Designing a minibinder against an SRPBCC family protein

How can a small helical protein cover exposed aromatic rings while satisfying the polar and charged groups between them? This site on an SRPBCC family protein from Actinomycetota poses that problem, mixing tryptophans and a tyrosine with histidines, a glutamate and several arginines. All structures and binding changes described here are computational predictions, not experimental observations.

The target sequence is: MPKGVTGPDASWNVWPLRILDGCREPLVDGAADLRGVWECYEGPMKGHVERTEQAGNRITITTGGLVHDMFCDGTLENGVNDTAGIGGRKIRVAARWNKGVHKLRPWNTVVAVTRRLDPESSDMIWRYGRRINRLRRLTEPPFDHPATRTAAEAAGTLPD

The starting binder is: GFRFSSSPEDVREFRRLVREFIREHLPGFDPEDYLPEEVVRAFLEDVRDEDLSDEELVRLYVAHLFAFMNLNPEEAIRRSQ

Initially, the binder's third and fourth helices meet target Trp107, and the following loop reaches target His48, Glu50 and His68. Each trial is compared with the parent sequence, the best design so far, and its mutations are carried forward only where stated.

Trial 1 puts isoleucine in place of Phe29, leucine in place of both Ala42 and Ala67, and alanine in place of Leu60. Predicted affinity decreases sharply. In the parent, Phe29, Ala42 and Leu60 touch target Met45, Trp107 and Arg89 respectively, while Ala67 has a backbone hydrogen bond with target His68. Leucine may crowd that bond, but no reliable bound structure emerges to show it.

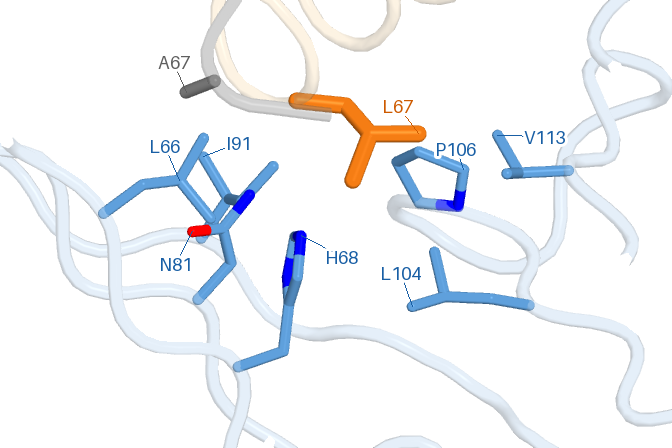
Leucine (orange) in place of Ala67 (gray), with target residues in blue, including His68, Asn81 and Ile91. Throughout, dashed lines are the polar contacts of just the one model drawn; some don't hold up in repeat predictions, and the text doesn't count them.

Trial 2, with alanine in place of Val39, aspartate in place of Phe43, tyrosine in place of Phe68 and asparagine in place of Leu71, is expected to give a much weaker binder. Its placement is uncertain. The original side chains cover largely nonpolar surface, including target Met45, Ile91, Trp107 and Val111, which smaller or more polar replacements probably suit poorly.

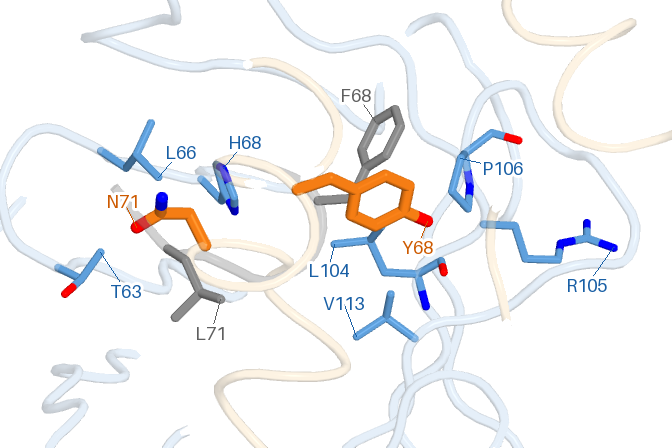
Tyrosine in place of Phe68 and asparagine in place of Leu71, overlaid on the parent's pose near target Leu66, His68 and Pro106.

Trial 3 has glutamate in place of Asp46, arginine in place of His64, isoleucine in place of Phe68 and glycine in place of Asn70. The modelled interface deteriorates. Glu46 trades a salt bridge with target Arg92 for a hydrogen bond to target Trp107, and Ile68 keeps most of phenylalanine's contacts. Arg64, however, leaves target Ile86, Ile91 and Trp107 for Arg89, and Gly70 forfeits hydrogen bonds to target Glu50 and His68. These last two mutations seem the likelier liabilities.

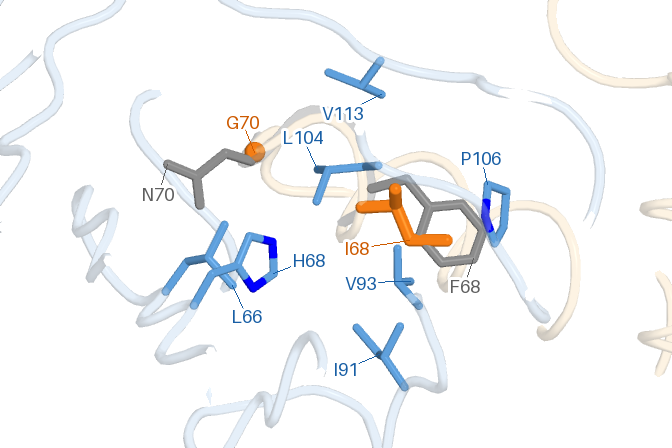
Isoleucine in place of Phe68 and glycine in place of Asn70, with target His68, Ile91 and Pro106.

Trial 4 puts phenylalanine in place of both Tyr34 and Val39, tyrosine in place of His64 and leucine in place of Met69. It outperforms the parent in silico and becomes the new parent sequence. Position 34 loses contact with target Tyr128, but Phe39 reaches that ring and target Pro106 and Thr109 while keeping valine's partners. Tyr64 adds target Arg89, and Leu69 adds target Trp126. Broader nonpolar coverage plausibly explains the gain, though no single mutation can be credited.

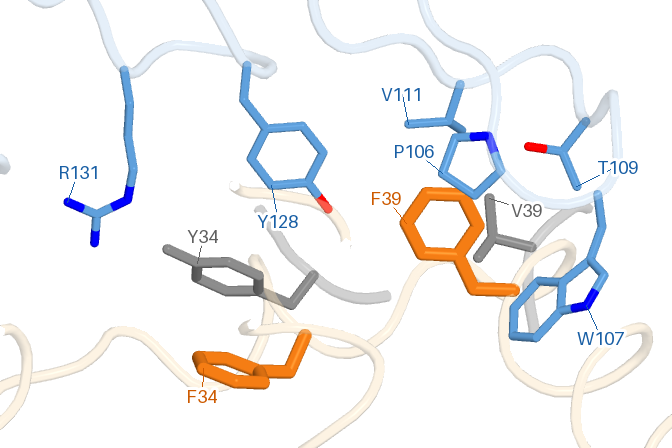
Phenylalanine in place of Val39 and Tyr34, with target Pro106, Trp107 and Tyr128.

In trial 5, with alanine in place of Leu60, phenylalanine in place of Leu69, tryptophan in place of Asn70 and threonine in place of Arg79, predicted affinity decreases steeply. No dependable complex is obtained. Tryptophan may not fit where asparagine bonds to target His48 and Glu50, and shortening Leu60 and Arg79 could sacrifice their respective contacts with target Ile86 and Gly47.

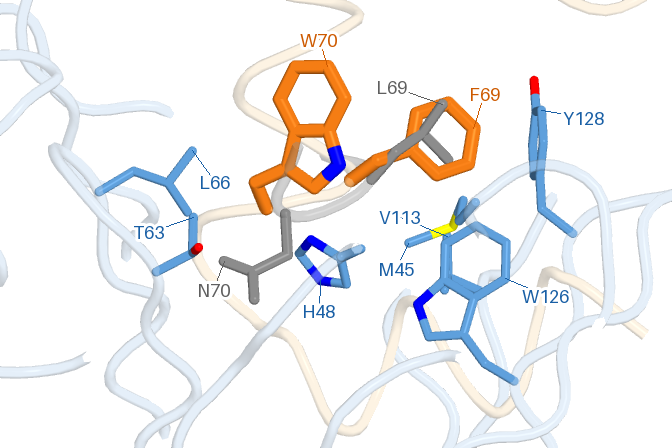
Tryptophan in place of Asn70 and phenylalanine in place of Leu69, overlaid on the parent's pose near target His48, Trp126 and Tyr128.

Trial 6 has glutamate in place of Asp33, threonine in place of Asp46, phenylalanine in place of Leu71 and glutamine in place of Arg79. It underperforms badly in silico. Glu33 preserves the salt bridge to target Arg131, and Thr46 rests against target Trp107. But Phe71 loses target His48, Gln79 loses the hydrogen bond to the backbone of target Gly47, and the unchanged Phe39 slips off target Thr109, Val111 and Tyr128. These losses apparently outweigh new contacts elsewhere.

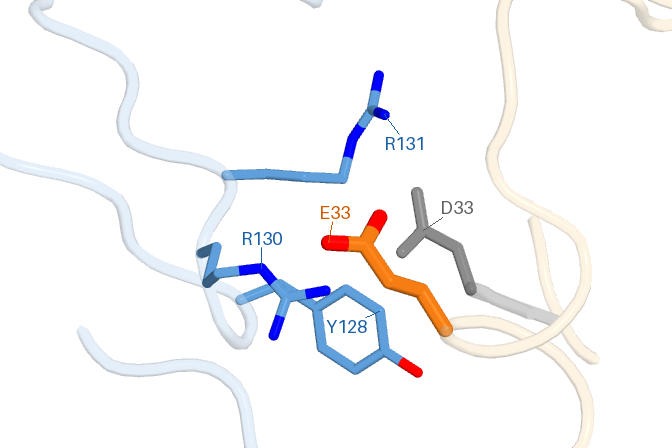
Glutamate in place of Asp33, with target Tyr128, Arg130 and Arg131.

Trial 7 puts glycine in place of Leu60, phenylalanine in place of Leu65, glutamate in place of Phe66 and tyrosine in place of Phe68. A far weaker binder is expected, and it cannot be positioned reliably. All four lie in the fourth helix, where Leu65 and Phe66 only graze the target. Glycine and a new charge might unsettle the helix itself.

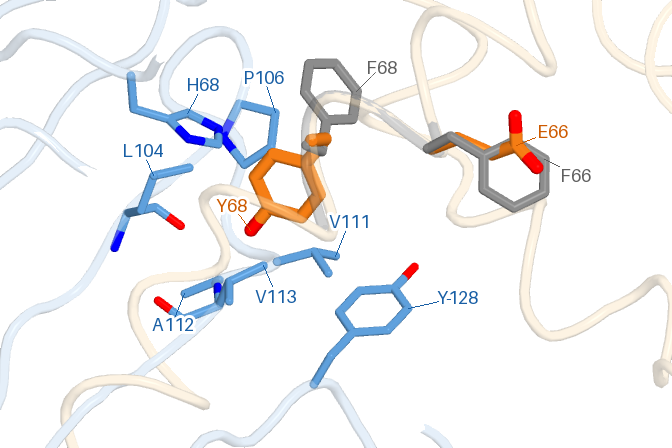
Tyrosine in place of Phe68 and glutamate in place of Phe66, overlaid on the parent's pose near target His68, Pro106 and Tyr128.

Trial 8 brings asparagine in place of Asp33, lysine in place of both Glu38 and Arg79, and tyrosine in place of Phe68. Predicted affinity decreases greatly, and the binding geometry is unresolved. Neutral asparagine cannot keep the salt bridge to target Arg131, and tyrosine would bring a hydroxyl to the nonpolar patch at target Ile91 and Pro106. Either could contribute.

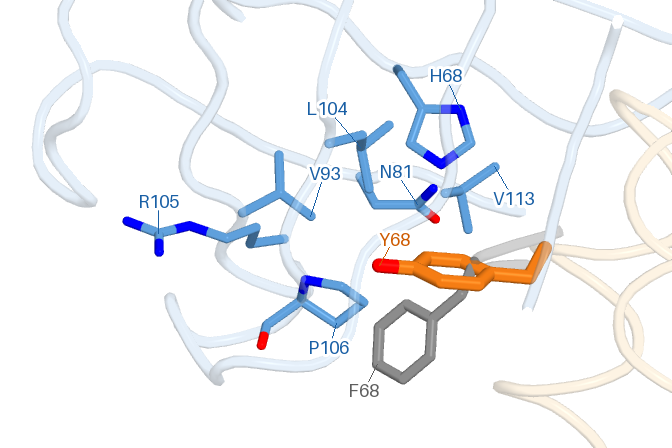
Tyrosine in place of Phe68, overlaid on the parent's pose near target Val93, Leu104 and Pro106.

With leucine in place of Phe43, glycine in place of Leu71, asparagine in place of Glu74 and phenylalanine in place of Arg79, trial 9 underperforms severely in silico. The original residues touch target Trp107, Met45 and His48, Trp12, and Gly47. Several supports may fail together, but there is no trustworthy structure to distinguish them.

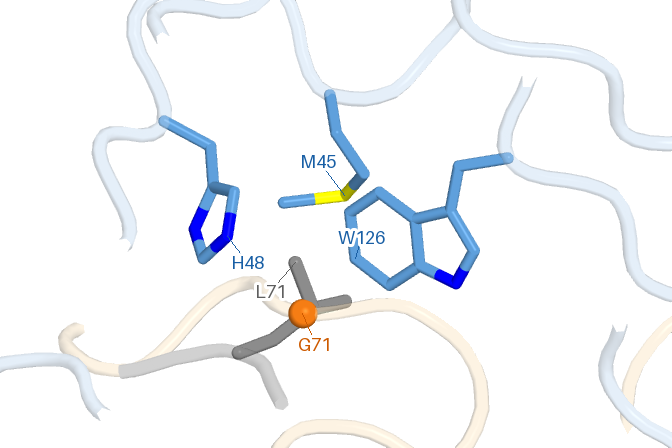
Glycine in place of Leu71, with target Met45, His48 and Trp126.

Trial 10 has methionine in place of Glu38, alanine in place of Asp46, tyrosine in place of Phe68 and leucine in place of Glu74. The modelled interface deteriorates drastically, leaving no credible arrangement. Every variant with Tyr68 shares this fate, suggesting that its hydroxyl is costly to bury. That mutation is never tested alone, however, and here the glutamates touching target Thr109, Val110 and Trp12 also change.

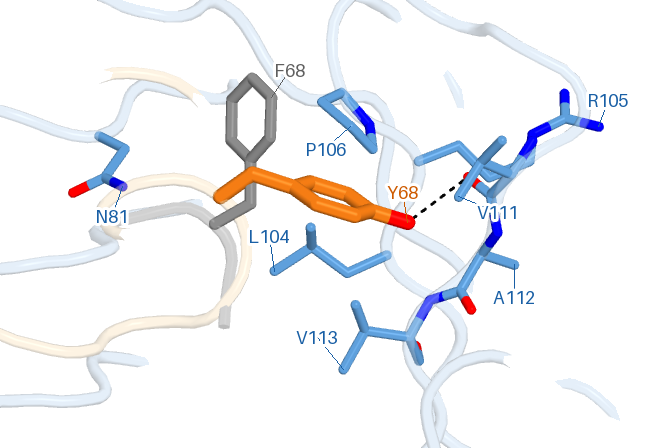
Tyrosine in place of Phe68, with target Leu104, Pro106 and Val113.

Trial 11 puts asparagine in place of Phe2, glutamate in place of Asp46 and isoleucine in place of Phe68. Predicted affinity increases, and all three enter the parent sequence. Position 2 has no lasting target contact before or after. The longer Glu46 hydrogen-bonds to target Trp107, which aspartate only brushes, while Ile68 retains target Ile91, Pro106 and Trp107. Both mutations also appear in trial 3, strengthening the suspicion that Arg64 or Gly70 causes that loss.

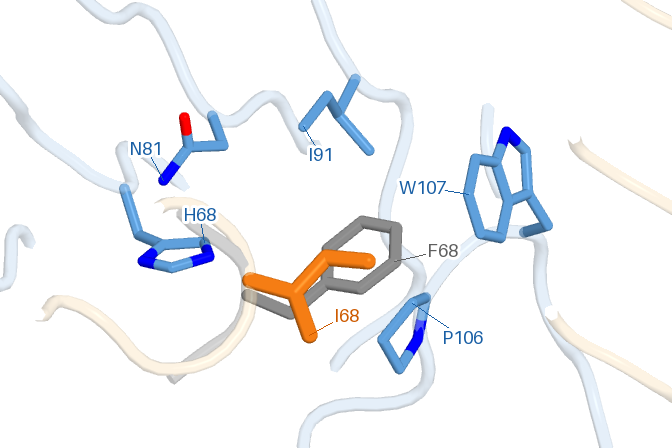
Isoleucine in place of Phe68, with target Ile91, Pro106 and Trp107.

Trial 12, with glycine in place of both Glu38 and Asn70, isoleucine in place of Phe39 and leucine in place of Pro73, is expected to give a much weaker binder. Gly38 scarcely reaches the target, Ile39 loses target Trp107, Thr109 and Tyr128, and Leu73 leaves target Trp12. Gly70 gives up hydrogen bonds to target His48, Glu50 and His68. Lost packing and lost polar pairing probably both matter.

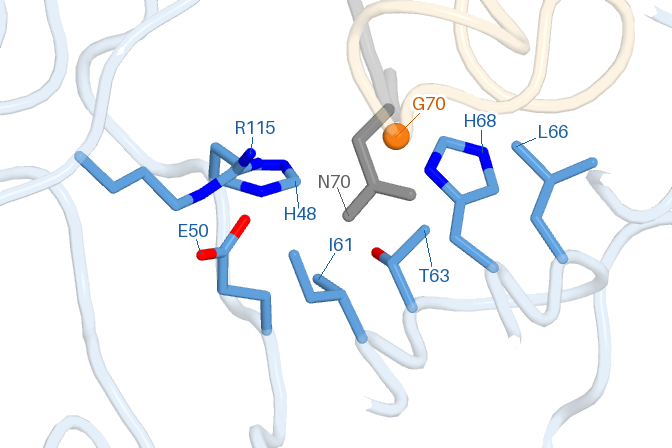
Glycine in place of Asn70, with target His48, Glu50 and His68.

Trial 13 has glutamate in place of Ala63, arginine in place of Tyr64, glycine in place of Asn70 and aspartate in place of Glu74. The modelled interface deteriorates markedly, and the binder shifts. Neither new acid finds a steady partner on the target, Arg64 keeps only target Arg89, and the hydrogen bonds at position 70 vanish again. Arginine seems a poor substitute for a ring against target Ile86, Ile91 and Trp107.

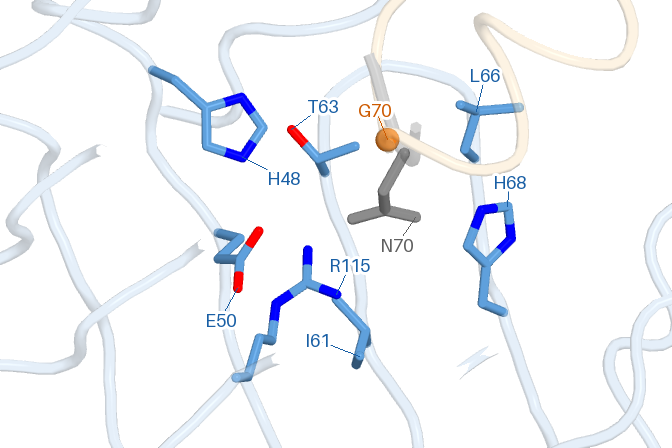
Glycine in place of Asn70, with target His48, Thr63 and Leu66.

Trial 14 puts arginine in place of Asn70, tyrosine in place of Pro73 and asparagine in place of Glu74. Predicted affinity decreases substantially. The binder moves, and positions 73 and 74 lose target Trp12. Arg70 bonds to target His68 and the backbone of target Ile61 and Leu66, but lies near target Arg115, where charge repulsion may offset those bonds.

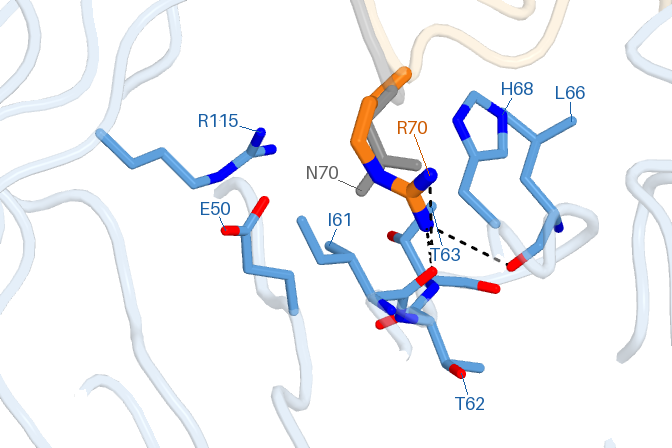
Arginine in place of Asn70, with target Ile61, Leu66, His68 and Arg115.

Trial 15 brings tyrosine in place of Asp30, isoleucine in place of Phe39 and phenylalanine in place of Leu60. It underperforms in silico by a wide margin. Phe60 keeps leucine's partners, but Tyr30 loses the salt bridge to target Arg130, Ile39 makes no sustained target contact, and binder Asn70 loses its bond to target Glu50. Isoleucine again appears to lack phenylalanine's reach.

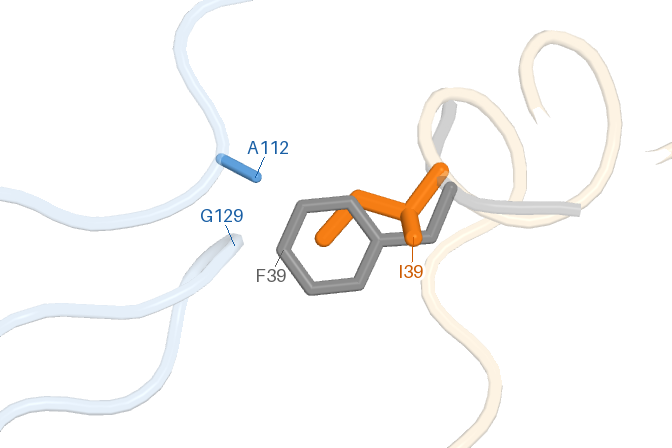
Isoleucine in place of Phe39, with the parent overlaid on the variant's pose near target Ala112 and Gly129.

The best design comes from trial 11, includes the mutations of trial 4, and is expected to be a far stronger binder than the start. Its sequence is: GNRFSSSPEDVREFRRLVREFIREHLPGFDPEDFLPEEFVRAFLEEVRDEDLSDEELVRLYVAYLFAILNLNPEEAIRRSQ

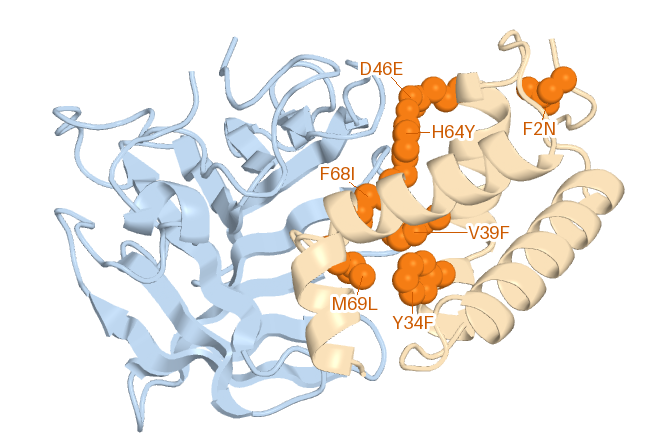
The final complex, with the target pale blue, the binder pale orange and side chains that differ from the start as orange spheres.

The predictions favor broad nonpolar coverage around target Ile91, Trp107 and Tyr128, supplied by aromatic rings at binder positions 39, 43 and 64 and aliphatic side chains at 60, 68 and 69. They also favor a compact, neutral hydrogen-bonding residue, Asn70, facing target His48, Glu50 and His68, followed by Leu71 against target Met45 and Pro73 and Glu74 against target Trp12. Around these, acids at binder positions 30, 33 and 50 pair with target arginines, Glu46 reaches target Trp107, and Arg79 bonds to the target backbone. Because the mutations come in groups, individual preferences remain inferences, but the predictions disfavor isoleucine at 39, very small residues at 60, arginine at 64, tyrosine at 68, and glycine, tryptophan or arginine at 70.